# Recognizing a mixed surface on pyridoxamine 5'-phosphate oxidase

This site on bacterial pyridoxamine 5'-phosphate oxidase posed a problem of mixed chemistry. Hydrophobic side chains from strands and helices lay among charged residues and exposed backbone groups, so a nanobody had to cover the former without stranding the latter away from water or a partner. All structures and binding effects described here were inferred by computation, not observed.

Target sequence: MAKQFPALDDKHIQFIEQQKLFFVATAADQGYVNVSPKGLDSLRIINKHTVAWLNLTGSGNESAAHILQNPRMTLMFCSFDKQPLILRLYGTATAIHPKDSDWPQYDGLFPDYRGARQIFLLSIELVQTSCGFAVPY

Starting nanobody: QVQLVESGGGLVQPGGSLRLSCAASGFTIKNYAMTWVRQAPGKGPEWIAVIWLSGSTDRTDSTKGRFTISRDNAKNTLYLQMTSLKPEDTALYYCAKINTRPGAPEYRGPGTQVTVSS

The predicted pose of the binder on its target:
Amino acid sequence: MAKQFPALDDKHIQFIEQQKLFFVATAADQGYVNVSPKGLDSLRIINKHTVAWLNLTGSGNESAAHILQNPRMTLMFCSFDKQPLILRLYGTATAIHPKDSDWPQYDGLFPDYRGARQIFLLSIELVQTSCGFAVPY
Amino acid sequence: QVQLVESGGGLVQPGGSLRLSCAASGFTIKNYAMTWVRQAPGKGPEWIAVIWLSGSTDRTDSTKGRFTISRDNAKNTLYLQMTSLKPEDTALYYCAKINTRPGAPEYRGPGTQVTVSS
């Protein structure tokens, strides 16, 4: 059964922090939907309504191009083991670039990384959980 | 309204210690990632440390582990414990609530001056 929440709660945060990977989905007004896997070490939870993820290389170029036209972004977190669960964060994203005057305040969110291309801030509009039993064991 | 007020700075000799405080009002600090930043004269801002919602922390390598961020959620107050202070640590230190609207003014206090000199 799917459940919907207006923001992250403590159980959602705990679940997210247990994952190794997450998925990012974006789309422009036209063309294909991009879905890209990211390591959890590129994700930071800023507050219950906002997460940030770091693009280190060219892997987020398509996502950056998409959000210029249409700022919608979805993050998905899955557990495939003993507690199958799917968590989705729906919202709108803003890209922050190293040349932006406010970059230094965001750069500190990812102190172990070099060569950052941009940071995406996701403003969460909806949190959804669903049972992962549709996922093969 | 969101307000951050730093205190605890001052003049200190090399090798000394200080604890900076950042009193927050208008929001609950445990619900936000909170940071300490410093700005030395003629230089850009330098991030020092962050405390996450879980209470876990990260800090810049540049201070070589001499500075520790913490919080007291009951007092709604953020701290920076500084030890083994060096002249190069001389700067304005401020705490910040991370701005989630790029281009908008940073949510920070006016800062507290730390001067490390013989």

Residues are numbered sequentially along each chain, not by an antibody scheme, and belong to the binder unless assigned to the target. Each round altered the parent, the best design up to that point.

## The loops over the target's strands

Round 1, Y32W/L53I/E106D, came out far behind in the prediction. In the parent, Y32 of CDR1 and L53 of CDR2 both rested against target N47, while E106 grazed target Q105. A larger ring and an earlier side-chain branch may have fitted poorly around the asparagine, but the variant could not be placed reliably.

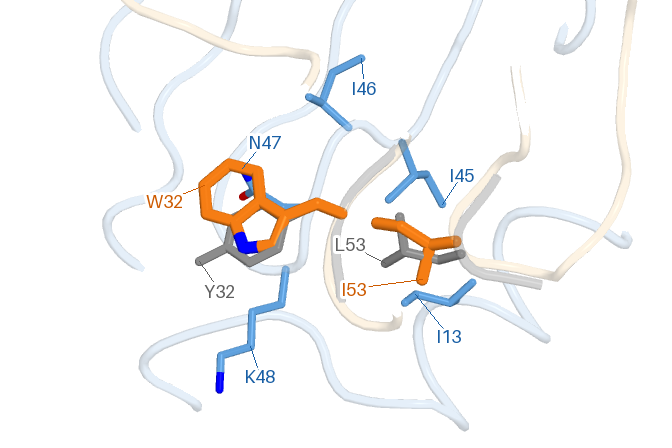
L53I and Y32W laid onto the parent's pose near target I46, N47 and K48, with old side chains gray, new ones orange and target residues blue. Each close-up shows one of several predicted models, with close polar atoms joined by dashes; the text follows the consensus of the predictions, so the two can differ.

In round 2, S54N/N99D/P102T/G103E also finished far behind, with no dependable binding geometry. In the parent's CDR3, P102 had covered target I96 and L121, and the backbones of N99 and G103 had hydrogen-bonded to target Y106 and D102. Replacing both proline and glycine plausibly reshaped the loop, and the added acids may have repelled the target's aspartate.

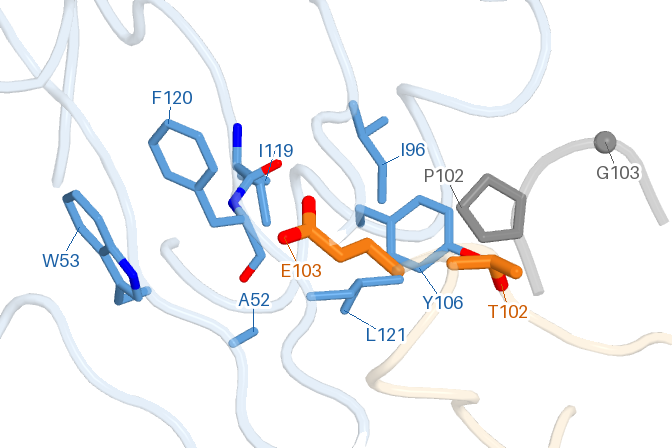
P102T and G103E overlaid on the parent's pose beside target I96, Y106 and L121.

The prediction put round 3, A33V/L53I/P102I/E106D, far behind. A33 had paired backbone to backbone with target I46, a close approach that could leave little room for valine. Isoleucine kept position 102 hydrophobic but gave up proline's constraint. With no trustworthy model of the complex, the cause remained open.

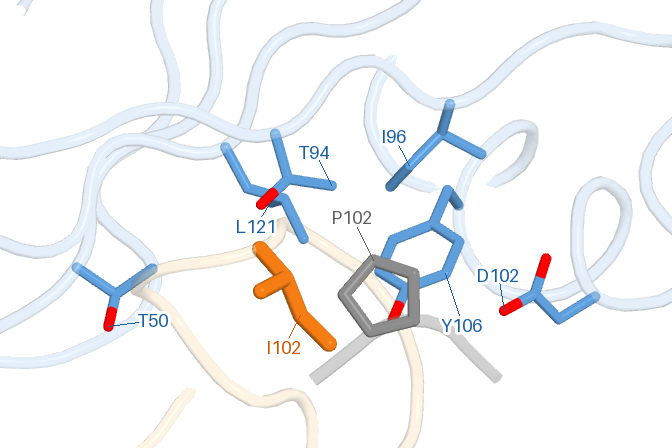
P102I set into the parent's pose among target T94, I96 and L121.

## CDR2 and the neighboring loops

Round 4 introduced W52F/D58F/A104S and came out far ahead, becoming the parent. F52 kept the tryptophan's contacts with target R44 and L109. Where D58 had only brushed target P111, F58 lay along target G108, L109, F110 and P111, probably a better match for that largely nonpolar stretch. Framework W47 shifted to target P104 and Q105, and V50 reached target L109. S104 made no consistent contact, and this round could not apportion the credit.

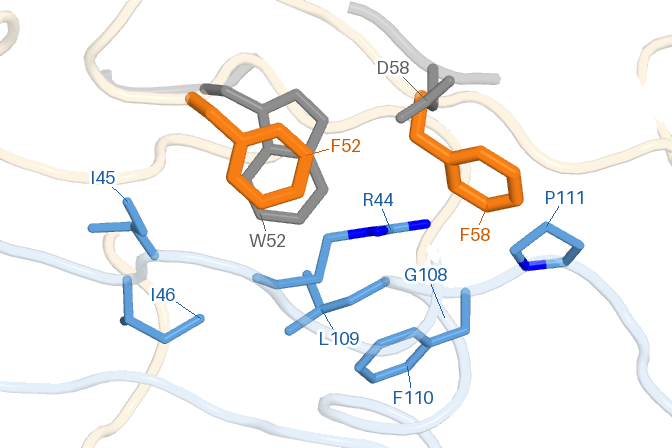
W52F and D58F beside target R44 and the stretch from G108 to P111.

A33Y/N99V/P102Y/G103R, in round 5, fell far behind the new parent and yielded no credible complex. A33 and G103 had made backbone hydrogen bonds to target I46 and D102, while P102 touched target I96. Bulky replacements may have prevented such close approaches.

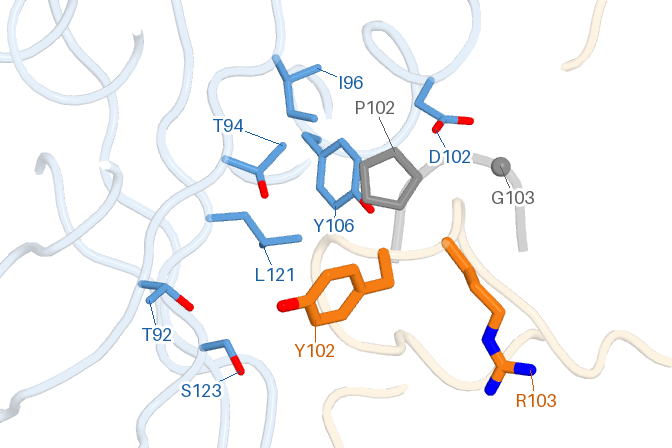
P102Y and G103R superimposed on the parent's pose near target I96, D102 and L121.

Round 6, F52W/F58D/N99P, trailed by a large margin in the prediction. W52 still met target R44 and L109, but D58 lost the whole stretch from target G108 to P111. Proline, which lacks a backbone NH, kept position 99's hydrogen bond to target Y106 but not that to target Q105. The bond between S54 and target E17 also disappeared.

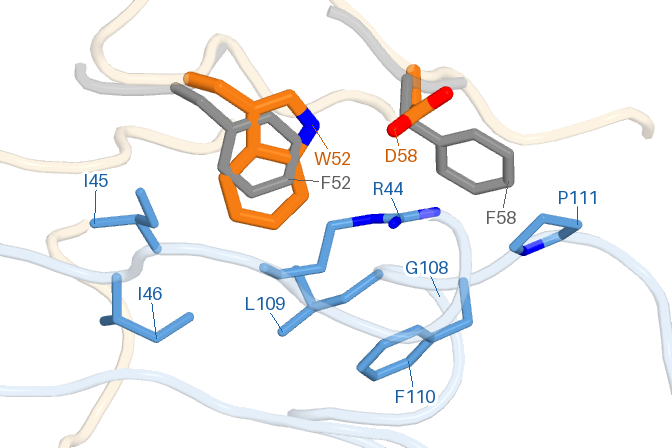
F52W and F58D with target R44, L109, F110 and P111.

With F52N/F58V/I98E, round 7 landed far behind. Both CDR2 phenyl rings were removed, and an acid replaced an isoleucine that had touched target I46, Q105 and L109. No reliable arrangement emerged, but all the replaced residues had bordered target L109, suggesting a loss of hydrophobic cover there.

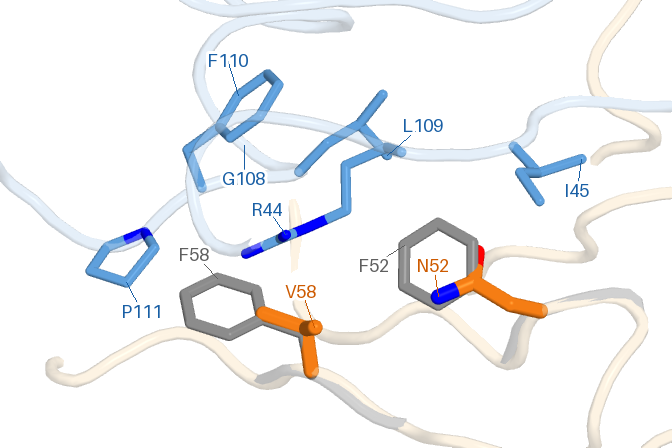
F58V and F52N laid over the parent's pose near target R44, L109 and P111.

Round 8 combined K30R/L53Y/F58D/P102R and came out far behind, its placement unresolved. K30 had formed a salt bridge with target D10, which arginine could in principle preserve. The other substitutions were more drastic: tyrosine enlarged a residue seated against target I13, I45 and N47, and charges replaced the nonpolar contacts of F58 and P102.

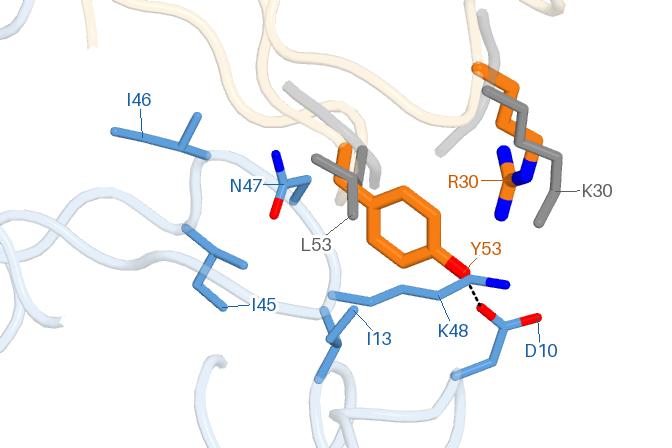
L53Y and K30R near target D10, I13, I45 and N47.

## The base of CDR3 and the center of the site

The single substitution of round 9, K97T, came out ahead in the prediction and was carried forward. K97 had only skimmed target Q105, and T97 had no lasting contact. Further along the loop, R101 gained salt bridges to target D100 and D102 and touched target L121, while T100 left target I46 and P102 left target I96. The benefit therefore seemed indirect, perhaps a resettling of CDR3.

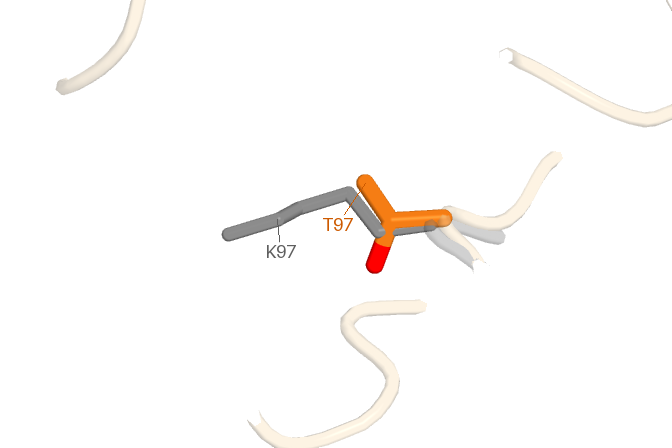
K97T, with no target residue near enough to be drawn.

F52W alone left round 10 far behind. F52 had sat against target R44 and L109, whereas the tryptophan variant had no well-defined position. Tryptophan had reached those same residues in earlier designs, so it could be accommodated, but the smaller ring apparently fitted better. This suggested that W52F had contributed to round 4.

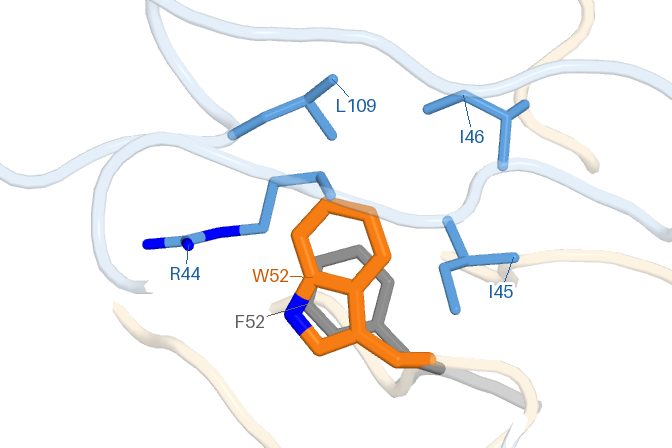
F52W beside target R44, I45, I46 and L109.

Round 11, N31D/Y32H/T97K/I98P, moved ahead in the prediction and supplied the next parent. D31 lost the asparagine's hydrogen bond to target K48, H32 stayed against target N47, and P98 only grazed the target's I46, Q105 and L109, where isoleucine had made fuller contact. Elsewhere, W47 gained target G108, V50 target P111 and F52 target I45, although F58 left target L109 and F110. Proline may have set a favorable loop shape, and the combination prevailed even with lysine restored at 97.

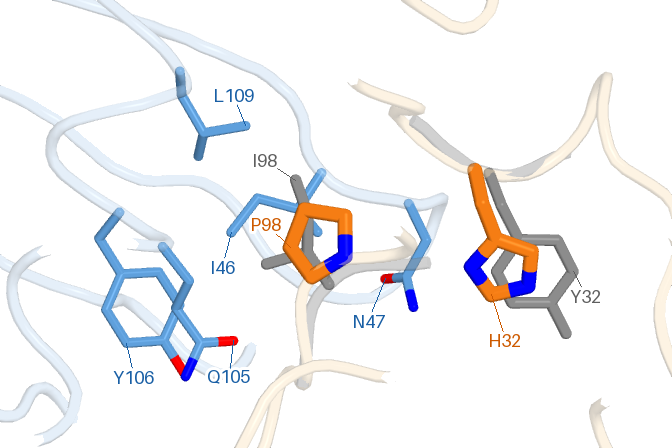
I98P and Y32H with target I46, N47, Q105 and L109.

## CDR3 along the target's helix

In round 12, F58L/N99R/P102E came out far behind, and the binder shifted on the target. L58 retained target R44 but lost target P111 and D112, and E102 lost target L121. R99 formed salt bridges with target D100 and D102, yet its backbone bond to target Q105 vanished, and E106 came near the like charge of target D102. The new ion pairs evidently did not compensate.

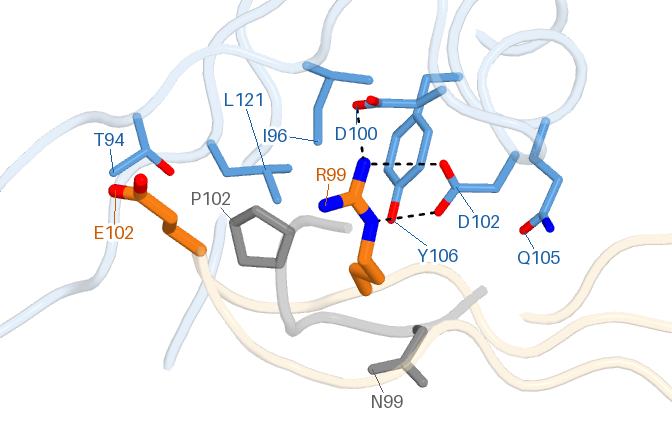
N99R and P102E among target T94, D100, D102 and Y106.

The prediction placed H32L/S54K/G103H, round 13, far behind as well. L32 made only slight contact with target N47, and K54 exchanged a hydrogen bond to target E17 for contact with target I13. H103 kept the backbone bond to target D102 and added target T94, but V50 lost target L109 and P111. The losses in CDR1 and CDR2 may have outweighed that addition.

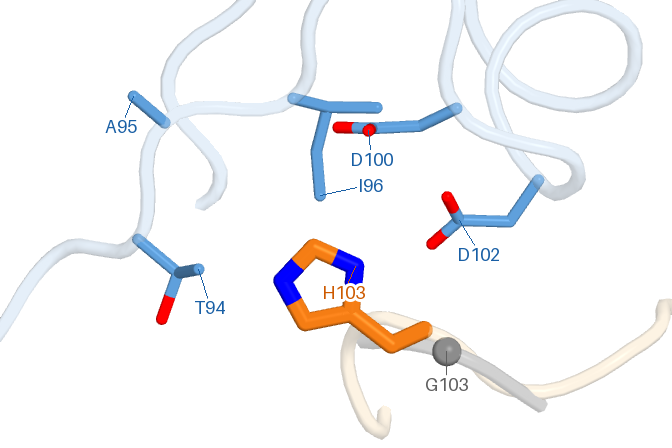
G103H near target T94, I96 and D102.

Round 14 changed only P98L and finished far behind. Leucine engaged target I46, Q105, Y106 and L109 more fully than proline had, but V50 lost target P111, F52 lost target I45 and F58 lost target R44. The pattern resembled that of the earlier I98 parent, suggesting that proline's effect on the seating of the binder mattered more than local contact.

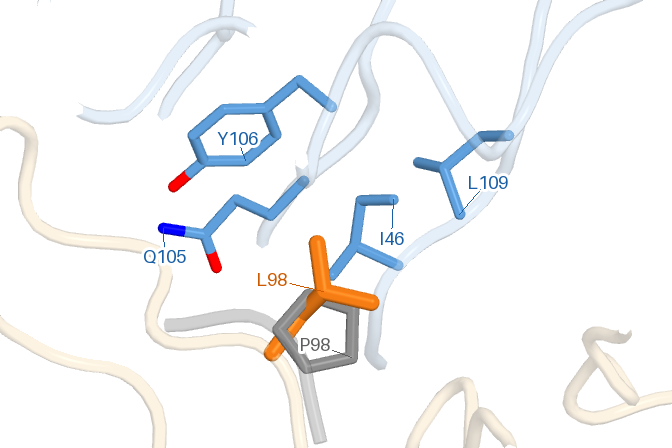
P98L facing target I46, Q105, Y106 and L109.

## The flanking contacts and the CDR3 backbone

D31E/V50Y/L53E/R101Y put round 15 far behind, with no convincing docked structure. D31 and R101 had been marginal contacts, whereas V50 lay against target L109 and P111, and L53 against target I13 and N47. Crowding at 50 and a charge beside the target's isoleucine were plausible causes, though neither was isolated.

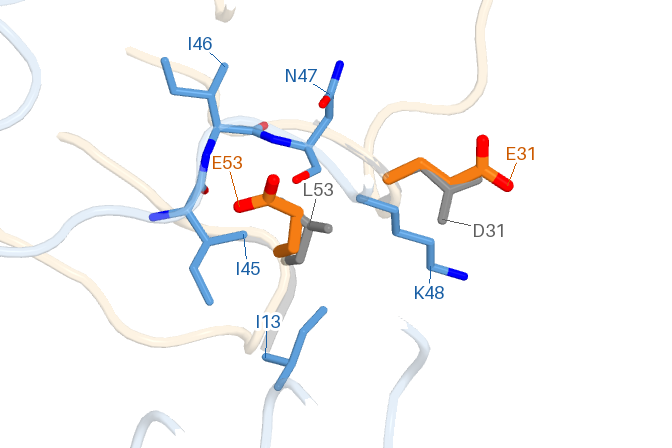
L53E and D31E mapped onto the parent's pose near target I13, N47 and K48.

Round 16, H32Y/L53A/N99R/G103N, likewise came out far behind and could not be positioned with confidence. Tyrosine at 32 had been tolerated earlier. More probably, alanine failed to reach target I13 and N47, or the CDR3 substitutions disturbed the backbone bonds to target D102, Q105 and Y106.

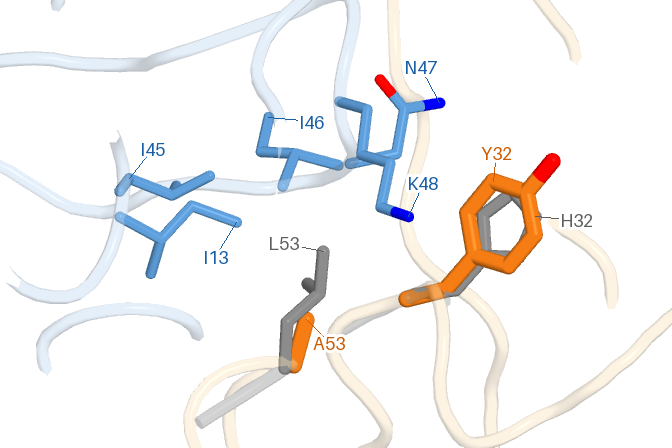
L53A and H32Y overlaid on the parent's pose beside target I13, I46 and N47.

In round 17, N99V by itself fell far behind in the prediction. Valine kept the backbone bond to target Y106 but merely leaned on target Q105, where asparagine's backbone had hydrogen-bonded. F52 also lost target L109, and T100 lost target I46. Asparagine probably supported a loop conformation that presented its backbone to both helix residues.

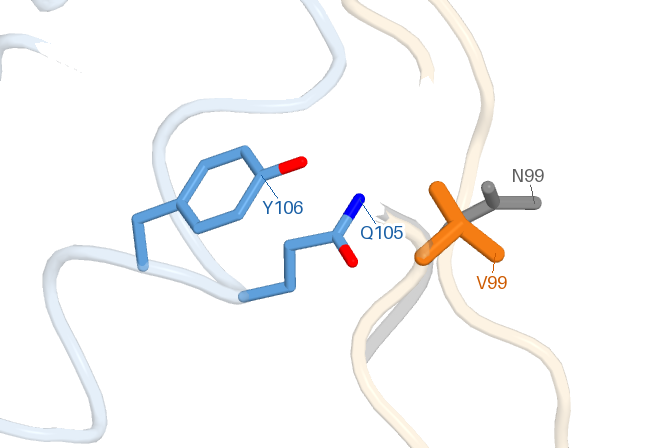
N99V next to target Q105 and Y106.

Round 18, H32D/A33S/F58R/N99S, came out behind, though less severely. S33 added a hydrogen bond to the backbone of target I46, and R58 bonded to the backbones of target G108 and F110. Against this, R58 approached the positive target R44, D32 loosened its contact with target N47, and W47 left target P104 and Q105. S99 bonded only to target Q105, leaving target Y106 to T100.

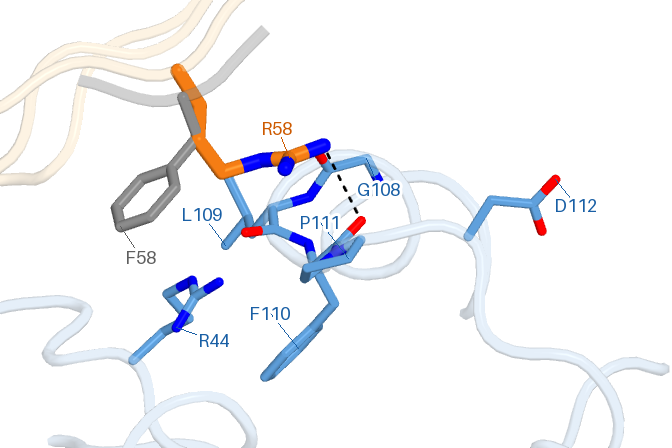
F58R among target R44, G108, F110 and P111.

## The interface as a whole

The best design was that of round 11, which came out far ahead of the start in the prediction and had a confidently modelled interface. It differed from the start by N31D/Y32H/W52F/D58F/I98P/A104S.

Final nanobody: QVQLVESGGGLVQPGGSLRLSCAASGFTIKDHAMTWVRQAPGKGPEWIAVIFLSGSTFRTDSTKGRFTISRDNAKNTLYLQMTSLKPEDTALYYCAKPNTRPGSPEYRGPGTQVTVSS

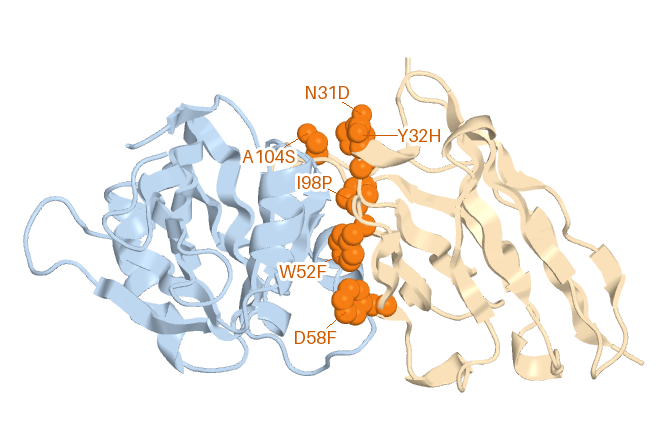
The final complex, with the target pale blue, the binder pale orange and side chains that differ from the start as orange spheres.

The predictions favored hydrophobic cover from W47, V50, F52 and F58 over the target's surface around R44, G108, L109 and P111. Phenylalanine was clearly preferred to tryptophan at 52, while support for it at 58 came only from combined substitutions. Nearby, the best design kept a small A33 paired with target I46, a ring at 32 against target N47, a nonpolar L53 on target I13, and the hydroxyl of S54 within reach of target E17.

In CDR3, the predictions favored residues that appeared to shape the backbone: proline over leucine at 98, and asparagine at 99, bonded to target Q105 and Y106. P102 lay on target T94 and L121, and G103 bonded to target D102; every combination that replaced either came out behind. The models generally argued against bulk at these close approaches, against charge in place of hydrophobic contacts, and against extra local contacts gained at the expense of the rest of the interface.